# Shaping an antibody against ThiS

The surface this antibody covers combines strands bearing hydrophobic side chains, a loop with an arginine and an asparagine, and a glycine-rich tail. It belongs to the target, thiamine biosynthesis protein ThiS from Chloroflexota.

Target sequence: MVRLIYRNQVFEVPAGLTVREAMKQVGLNPEITLAVREGKLLHENTILQDGDEVKLIAVISGGEA

Starting antibody Fv: VH: QVQLVQSGAEVKKPGASVKVSCKGSGYTSTLALIHWVRQAPGQRLEWIGEIFILKGLTKYNQKFKGRVTLTVDISASTAYMELSSLRSEDTAVYYCAREELTYDDTENLIWGQGTLVTVSS VL: DVVMTQSPLSLPVTPGEPASISCRSSQSLVDSFGYTYLNWYLQKPGQSPQLLIYGASNRASGVPDRFSGSGSGTDFTLKISRVEAEDVGVYYCMQSLQYPDTFGQGTKVEIK

Predicted complex (target, then binder):
Amino acid sequence: MVRLIYRNQVFEVPAGLTVREAMKQVGLNPEITLAVREGKLLHENTILQDGDEVKLIAVISGGEA
Amino acid sequence: QVQLVQSGAEVKKPGASVKVSCKGSGYTSTLALIHWVRQAPGQRLEWIGEIFILKGLTKYNQKFKGRVTLTVDISASTAYMELSSLRSEDTAVYYCAREELTYDDTENLIWGQGTLVTVSS
Amino acid sequence: DVVMTQSPLSLPVTPGEPASISCRSSQSLVDSFGYTYLNWYLQKPGQSPQLLIYGASNRASGVPDRFSGSGSGTDFTLKISRVEAEDVGVYYCMQSLQYPDTFGQGTKVEIK
């Protein structure tokens, strides 16, 4: 499993997804969302590993994507 | 400590353009939005638009319909707002504000001092 | 555009007394993740706006605990438990759920 953190909420998704796929699975738009792991920005094609904790940041204010 | 320093007051004629700068100092991350907001005399605050520093992605209030352009110069730590085809109703104080992007609910917002733009015939 | 409506628009206060400002939005400000996109700002005379409250109820860094925000959906309140002279200025609510971001009319708080 992978832990995704957005707005202090935690979502769990399967390992083996790309960053882009993981964002879509939790209802976020990858075109306006950043992923950070251990203080480093992840590329959208990065494959997430079991035990990863990834922080998600919306680039555009508000919830509309 | 992050601070935003804006360019000085401007007096313009109708039909001209104005370009306001907003220079950041201190620790400045590119994971931030720069918002632009104006306030006409005696009026409420009005959001103009925003720019994501790292990628240059912009969003504009459609009220300005192509008259506004937001840009950033990352190497100079400076954001710019250009407003064209000026009208007298564009007379206002123009503010920039920097929003740090976070994954939690915490908000950190720093405002520039404001730039008075006067449009008179 | 989301319309933000404040009341009262003018609020004369006596120092040491409580004050309350209402803000209503034309539509809900809660996103699908449960976050409320309602902020309160104070603009003191001759100054830039400053953030007081974000997410309807969270005080910004450095904001005294006499300021509190509450509300949900479309109805929001800012309270000052004991007004001080330094609290004078114009208070704005703002929504950022839908573009364009929009502000209320402002509530001018002044010492009577």
């Amino acid at each position: 499993m992978v832990r995704l953190i957005y707005r202090n909420q935690v979502f769990e998704v399967p390992a083996g997804l790309t960053v882009r796929e993981a964002m879509k699975q939790v209802g976020l738009n990858p075109e306006i969302t950043l992923a950070v792991r251990e203080g480093k920005l992840l590329h959208e094609n990065t494959i997430l590993q079991d035990g990863d904790e990834v922080k998600l940041i919306a680039v555009i204010s508000g919830g509309e994507a | 400590q992050v601070q935003l320093v804006q360019s000085g007051a401007e007096v313009k004629k109708p039909g001209a353009s104005v370009k306001v700068s907003c220079k950041g100092s201190g620790y400045t991350s590119t994971l931030a939005l720069i918002h632009w907001v104006r306030q006409a005399p005696g009026q409420r605050l009005e959001w103009i638009g925003e720019i994501f520093i790292l990628k240059g992605l912009t969003k504009y209030n459609q009220k300005f319909k192509g008259r506004v352009t937001l840009t950033v110069d990352i190497s100079a730590s400076t954001a710019y707002m250009e407003l064209s085809s000026l009208r007298s109703e564009d007379t206002a104080v123009y503010y920039c504000a920097r929003e740090e992007l976070t994954y939690d609910d915490t908000e950190n917002l720093i405002w520039g001092q404001g730039t008075l733009v006067t449009v008179s015939s | 555009d989301v319309v933000m409506t404040q009341s009262p628009l003018s609020l004369p206060v006596t120092p040491g007394e409580p004050a309350s400002i209402s803000c209503r939005s034309s539509q809900s400000l809660v996103d699908s993740f449960g976050y409320t996109y309602l902020n309160w700002y104070l603009q003191k005379p001759g100054q830039s706006p400053q953030l007081l409250i974000y997410g309807a109820s969270n005080r910004a860094s450095g904001v005294p605990d006499r300021f509190s925000g509450s509300g949900s959906g479309t109805d929001f309140t800012l309270k000052i438990s004991r007004v001080e002279a330094e609290d004078v200025g114009v208070y704005y609510c703002m929504q950022s759920l839908q573009y364009p971001d929009t502000f209320g009319q402002g509530t001018k708080v002044e010492i009577k």

All structures and binding effects here are inferred by computation, not measured. Antibody residues are labelled heavy or light and numbered sequentially along each chain. Each candidate is made from the best design so far and compared with it.

## 1. Light Tyr99His

Can histidine stand in for the tyrosine at light position 99, in CDR-L3?

Prediction: The candidate scores about level with the starting design, which is retained. Both residues rest against target Ile60 and hydrogen-bond to the backbone of target Ser61, so the smaller ring appears to do much the same job.

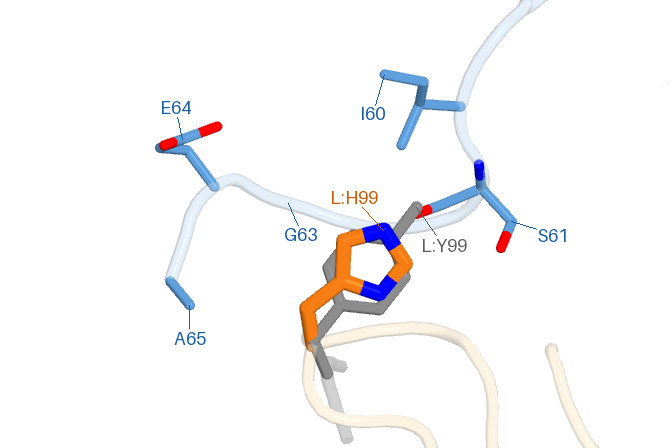
Light Tyr99His near target Ile60, Ser61 and Glu64, with the old side chain gray, the new one orange and target residues blue. Dashes in these pictures mark polar contacts in a single prediction; the text goes by what most predictions agree on, which may be fewer bonds.

## 2. Heavy Asp105Tyr

What happens when a short acidic side chain in CDR-H3 becomes a large aromatic one?

Prediction: Heavy Asp105Tyr is favored by the calculation and carried forward. Aspartate only grazes target Arg7 and Asn8, whereas tyrosine lies against both. Its broad ring probably offers their flat end groups a better surface, although contacts also shift elsewhere, with light Tyr37 and Ser96 engaging target Gly63.

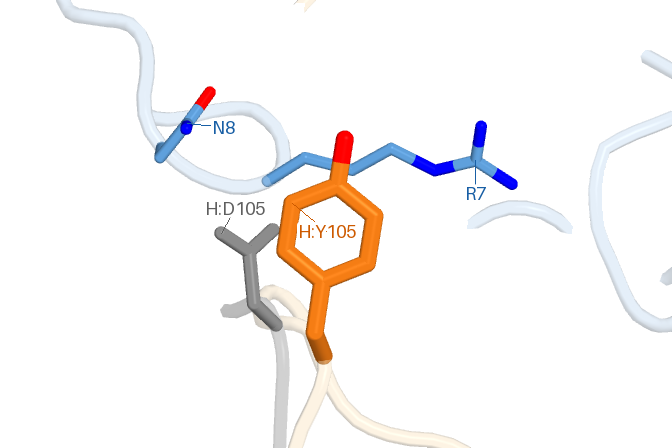
Heavy Asp105Tyr beside target Arg7 and Asn8.

## 3. Light Ser96Ala

Does removing a hydroxyl from CDR-L3 through light Ser96Ala make a difference?

Prediction: It scores far below the best design so far. The residue's backbone hydrogen bond moves from target Gly63 to Gly62. Serine may help set the local loop shape, but the contacts do not clearly explain so large a drop.

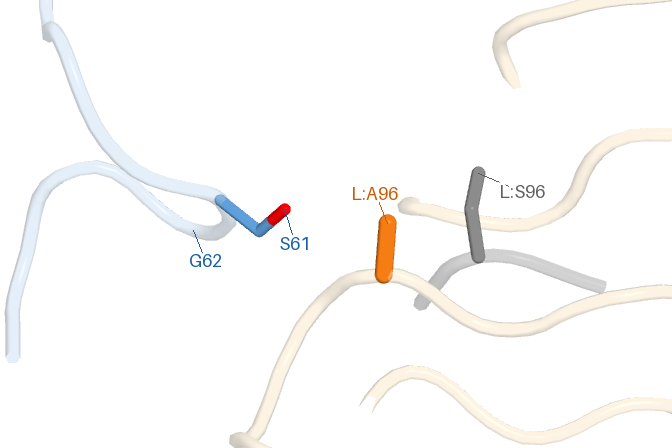
Light Ser96Ala with target Ser61 and Gly62.

## 4. Heavy Asp104Ile and Tyr105Phe

How does CDR-H3 fare when heavy Asp104Ile and Tyr105Phe make it more hydrophobic?

Prediction: The pair is strongly disfavored. Beforehand, heavy Asp104 brushes target Arg7, and heavy Tyr105 lies against target Arg7 and Asn8. Afterward, the antibody cannot be placed reliably on the target, so there are no new contacts to interpret. This candidate alone cannot divide the blame between the substitutions.

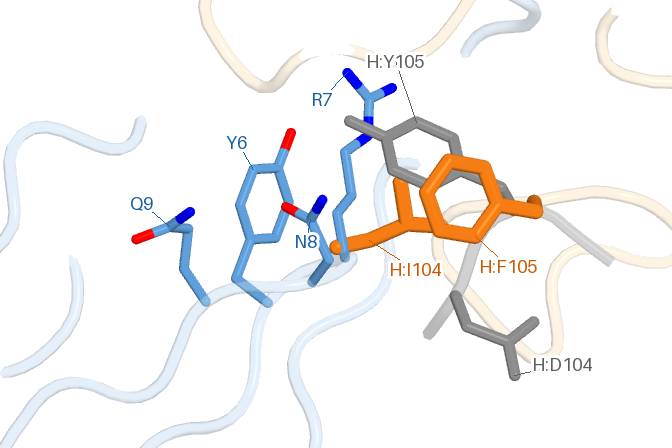
Heavy Asp104Ile and Tyr105Phe, laid onto the earlier design's pose, near target Tyr6, Arg7, Asn8 and Gln9.

## 5. Heavy Asp104Asn

What if heavy position 104 keeps its size but loses its charge?

Prediction: Heavy Asp104Asn scores far below the best design so far. Although aspartate makes only marginal contact with target Arg7, its neutral counterpart leaves the complex without a dependable arrangement. The negative charge may attract that arginine from a distance or help organize CDR-H3.

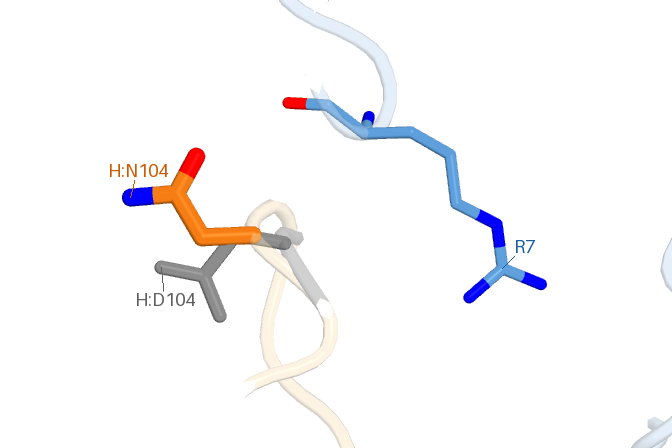
Heavy Asp104Asn and target Arg7.

## 6. Heavy Tyr105Phe

Taken alone, what does removing the hydroxyl of heavy Tyr105 do?

Prediction: The calculation disfavors heavy Tyr105Phe, so tyrosine stays. Phenylalanine only skims target Arg7 and Asn8, where tyrosine fits closely, and light Tyr37 loses its hydrogen bond to target Arg7. The hydroxyl plausibly helps seat the ring against this polar loop.

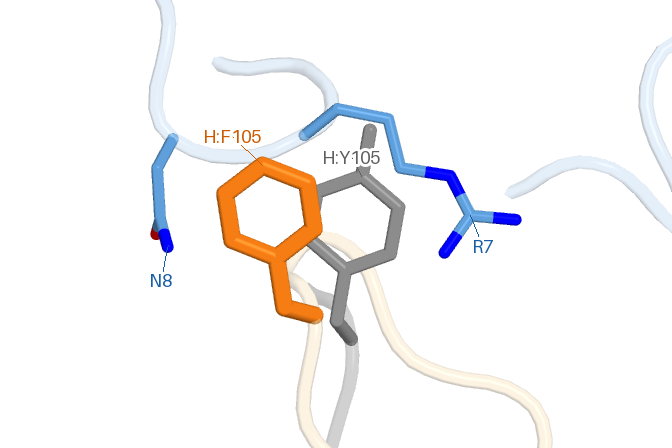
Heavy Tyr105Phe next to target Arg7 and Asn8.

## 7. Light Ser32Lys and Leu97Ile

What comes of adding a positive charge to CDR-L1 with light Ser32Lys while moving a side-chain branch in CDR-L3 with light Leu97Ile?

Prediction: This candidate scores above the best design so far, and both substitutions are kept. Light position 32 has no lasting target contact in either form, and light position 97 stays at the fringe of target Gly63 and Glu64. Nearby, light Tyr99 gains a backbone hydrogen bond with target Glu64. The benefit may be indirect and cannot be assigned to either substitution.

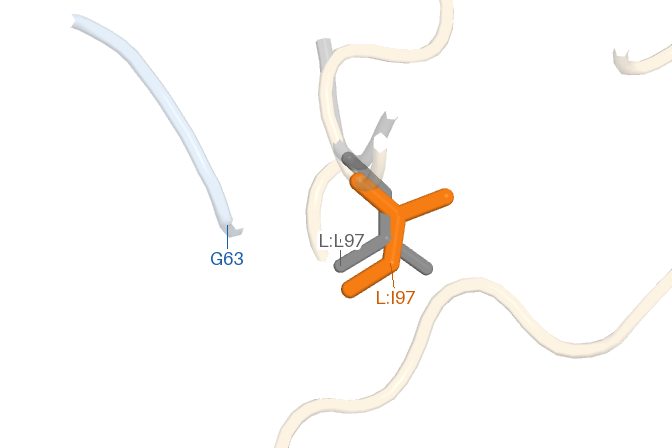
Light Leu97Ile near target Gly63.

## 8. Heavy Thr102Ile and Tyr103Asp

Suppose CDR-H3 gains a hydrophobic side chain through heavy Thr102Ile and trades a ring for an acid through heavy Tyr103Asp: what follows?

Prediction: The combination is heavily disfavored. Heavy Ile102 settles against target Ile57, which threonine hardly reaches, and makes a backbone hydrogen bond with target Lys55. However, heavy Tyr103's packing against target Ile5 and Lys55 disappears, along with its backbone pairing with target Arg7. Aspartate scarcely meets that lysine despite their opposite charges. Losing the ring is a likely cause, though the pair does not isolate it.

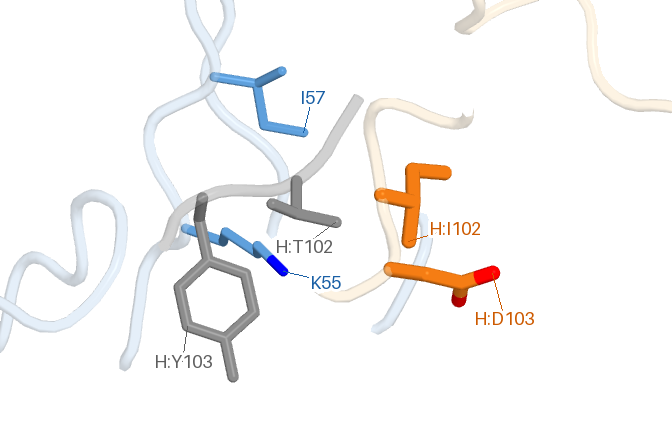
Heavy Thr102Ile and Tyr103Asp near target Lys55 and Ile57, with the old binder laid onto the new pose.

## 9. Heavy Lys55Met and Leu101Val

How do heavy Lys55Met, removing a CDR-H2 charge, and heavy Leu101Val, shortening a CDR-H3 side chain, work together?

Prediction: They score far below the best design so far. Heavy Lys55 only grazes target Leu34, while methionine reaches target Val59. Heavy Leu101 rests on that same valine, but its replacement meets target Ile57 instead. The original packing may fit better, or the charge may matter; the two effects cannot be separated.

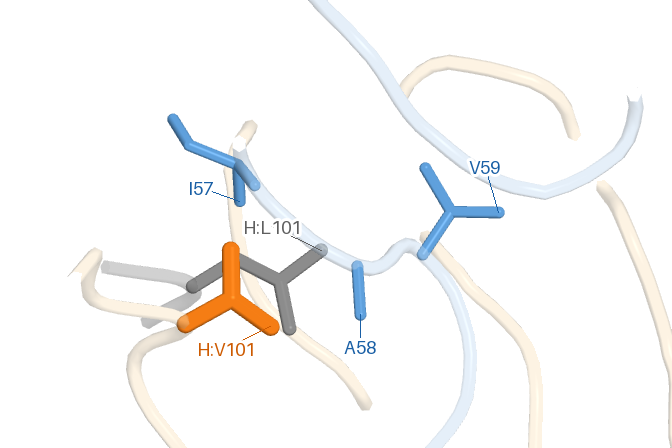
Heavy Leu101Val with target Ile57, Ala58 and Val59.

## 10. Heavy Phe52Leu

Is an aliphatic side chain interchangeable with the aromatic one at heavy position 52, in CDR-H2?

Prediction: Heavy Phe52Leu is disfavored by a wide margin. Leucine still contacts target Leu34 and Val59, as phenylalanine does, though heavy Glu50 stops packing against target Ser61. These modest changes hardly explain the result; perhaps the flat ring covers the hydrophobic patch more fully.

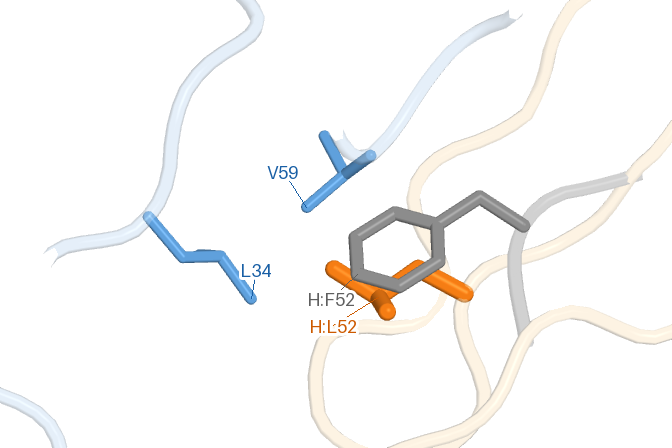
Heavy Phe52Leu beside target Leu34 and Val59.

## 11. Light Asp101Leu

What is the effect of exchanging a CDR-L3 acid for a hydrophobic residue?

Prediction: The calculation favors light Asp101Leu, which joins the best design so far. Leucine sits against target Ser61, which aspartate only brushes. Light Tyr99 also packs against that serine, while heavy Leu33 and Glu50 cease to, and light Asp31 gains a salt bridge to target Arg7. Leucine may fill this space without the cost of shielding a charge from water.

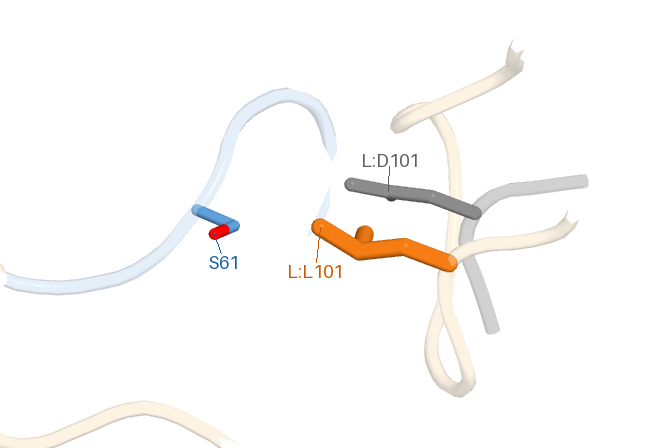
Light Asp101Leu next to target Ser61.

## 12. Heavy Asp104Glu

What if heavy position 104 keeps its charge but grows by one carbon?

Prediction: Heavy Asp104Glu scores below the best design so far. Glutamate lightly touches target Asn8 as well as Arg7, but the salt bridge between light Asp31 and target Arg7 is lost, and new hydrogen bonds elsewhere apparently do not compensate. Together with the larger penalty for asparagine, this suggests that both charge and length matter.

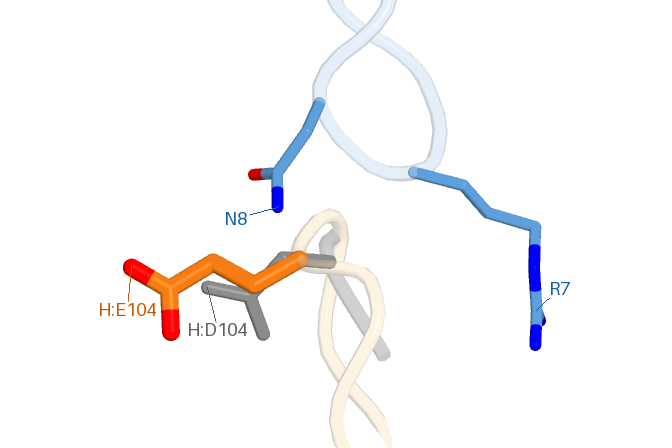
Heavy Asp104Glu near target Arg7 and Asn8.

## 13. Heavy Tyr103Gln

Can flexible, polar glutamine take the place of heavy Tyr103?

Prediction: This substitution is strongly disfavored. Glutamine makes a backbone hydrogen bond with target Lys55, but gives up tyrosine's packing against target Ile5 and Lys55 and its backbone pairing with target Arg7. As candidate 8 also suggests, the ring probably anchors CDR-H3 on the isoleucine and the lysine's hydrocarbon stem.

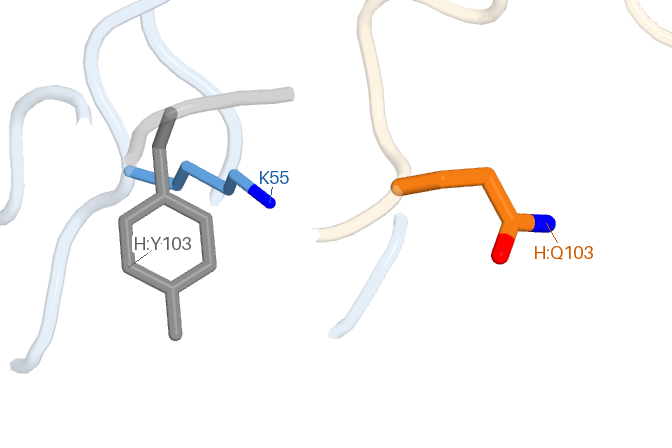
Heavy Tyr103Gln near target Lys55, with the old binder laid onto the new pose.

## 14. Heavy Leu57Glu

How does the interface respond when heavy Leu57Glu adds an acid to CDR-H2?

Prediction: The candidate scores far below the best design so far. Leucine skims target Ile32, Val59 and Ile60, whereas glutamate finds no stable partner. Heavy Glu50 also loses a hydrogen bond to target Ser61, and the salt bridge to target Arg7 disappears. A charge seems poorly suited to this hydrophobic rim.

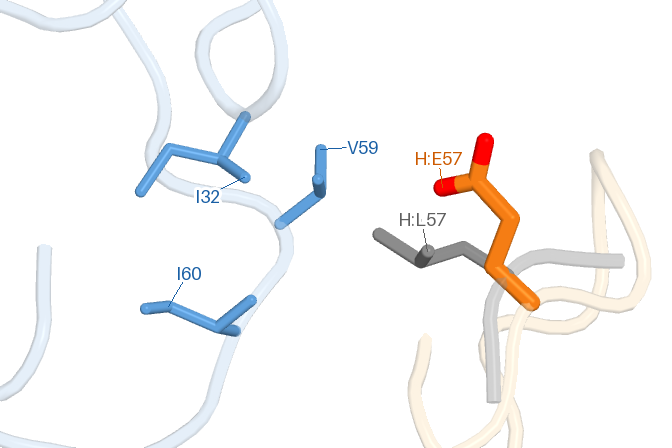
Heavy Leu57Glu with target Ile32, Val59 and Ile60.

## 15. Heavy Tyr105Asp

Now that the light chain has changed, what does restoring aspartate at heavy position 105 do?

Prediction: The calculation heavily disfavors heavy Tyr105Asp. Close packing against target Arg7 and Asn8 dwindles to a glancing touch, and light Asp31 loses its salt bridge. In agreement with candidate 2, covering the arginine seems more useful at this position than offering it an opposite charge.

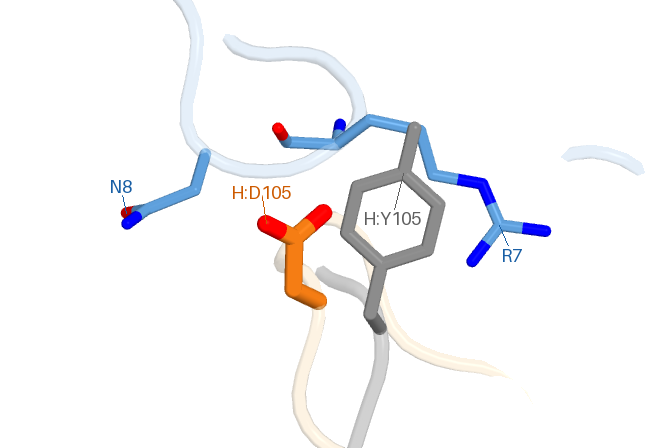
Heavy Tyr105Asp beside target Arg7 and Asn8.

## 16. Heavy Phe52Gln

What happens when a polar amide replaces the ring of heavy Phe52?

Prediction: Heavy Phe52Gln scores far below the best design so far. Glutamine keeps the contact with target Val59 but loses target Leu34, and several light-chain contacts rearrange. Since leucine also fares poorly, this patch probably rewards the ring's shape as well as its hydrophobicity.

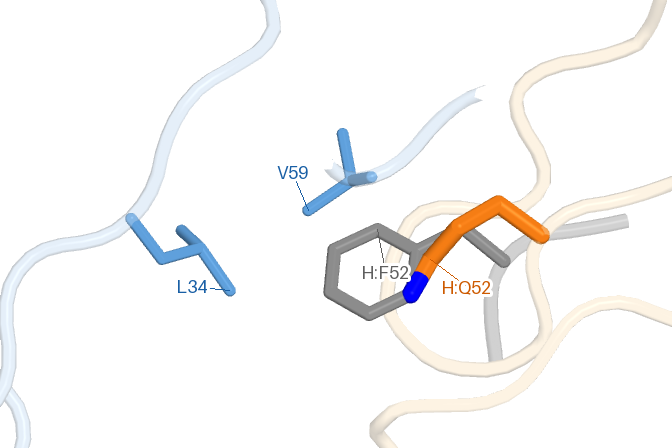
Heavy Phe52Gln near target Leu34 and Val59.

## The resulting design

The overall best is candidate 11, carrying heavy Asp105Tyr and light Ser32Lys, Leu97Ile and Asp101Leu. It scores far above the starting design, and its interface is predicted with confidence.

Final sequence: VH: QVQLVQSGAEVKKPGASVKVSCKGSGYTSTLALIHWVRQAPGQRLEWIGEIFILKGLTKYNQKFKGRVTLTVDISASTAYMELSSLRSEDTAVYYCAREELTYDYTENLIWGQGTLVTVSS VL: DVVMTQSPLSLPVTPGEPASISCRSSQSLVDKFGYTYLNWYLQKPGQSPQLLIYGASNRASGVPDRFSGSGSGTDFTLKISRVEAEDVGVYYCMQSIQYPLTFGQGTKVEIK

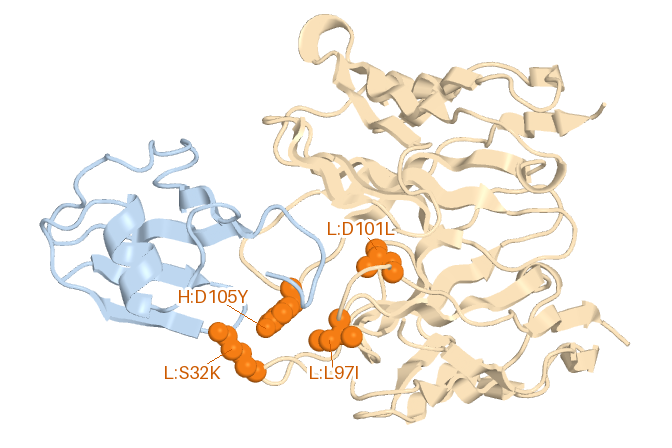
The whole final complex, with the target pale blue, the antibody pale orange and side chains that differ from the start as orange spheres.

## What this target wants from a binder

Around target Arg7 and Asn8, the predictions favor aromatic packing supported by polar partners. Heavy Tyr105 covers both residues, light Tyr37 and Asp31 bond to the arginine, and light Phe33 lies against neighboring target Tyr6 and Gln9. Aspartate is preferred at heavy position 104 despite its slight contact.

Along the strands and adjoining hydrophobic patch, they favor rings: heavy Tyr103 against target Ile5 and Lys55, and heavy Phe52 against target Leu34 and Val59. Heavy Leu101 and Leu57 supply nonpolar surroundings.

At the tail, they favor leucine at light position 101, against target Ser61, and serine at light position 96, whose backbone pairs with target Gly63. Heavy Glu50 and light Tyr99 add hydrogen bonds to target Ser61, with histidine a comparable substitute for that tyrosine in the starting design.

The predictions argue against replacing the three heavy-chain aromatics, neutralizing or lengthening heavy Asp104, trimming light Ser96 to alanine, or placing an acid at heavy position 57. Even a residue with little direct contact can matter greatly to predicted binding.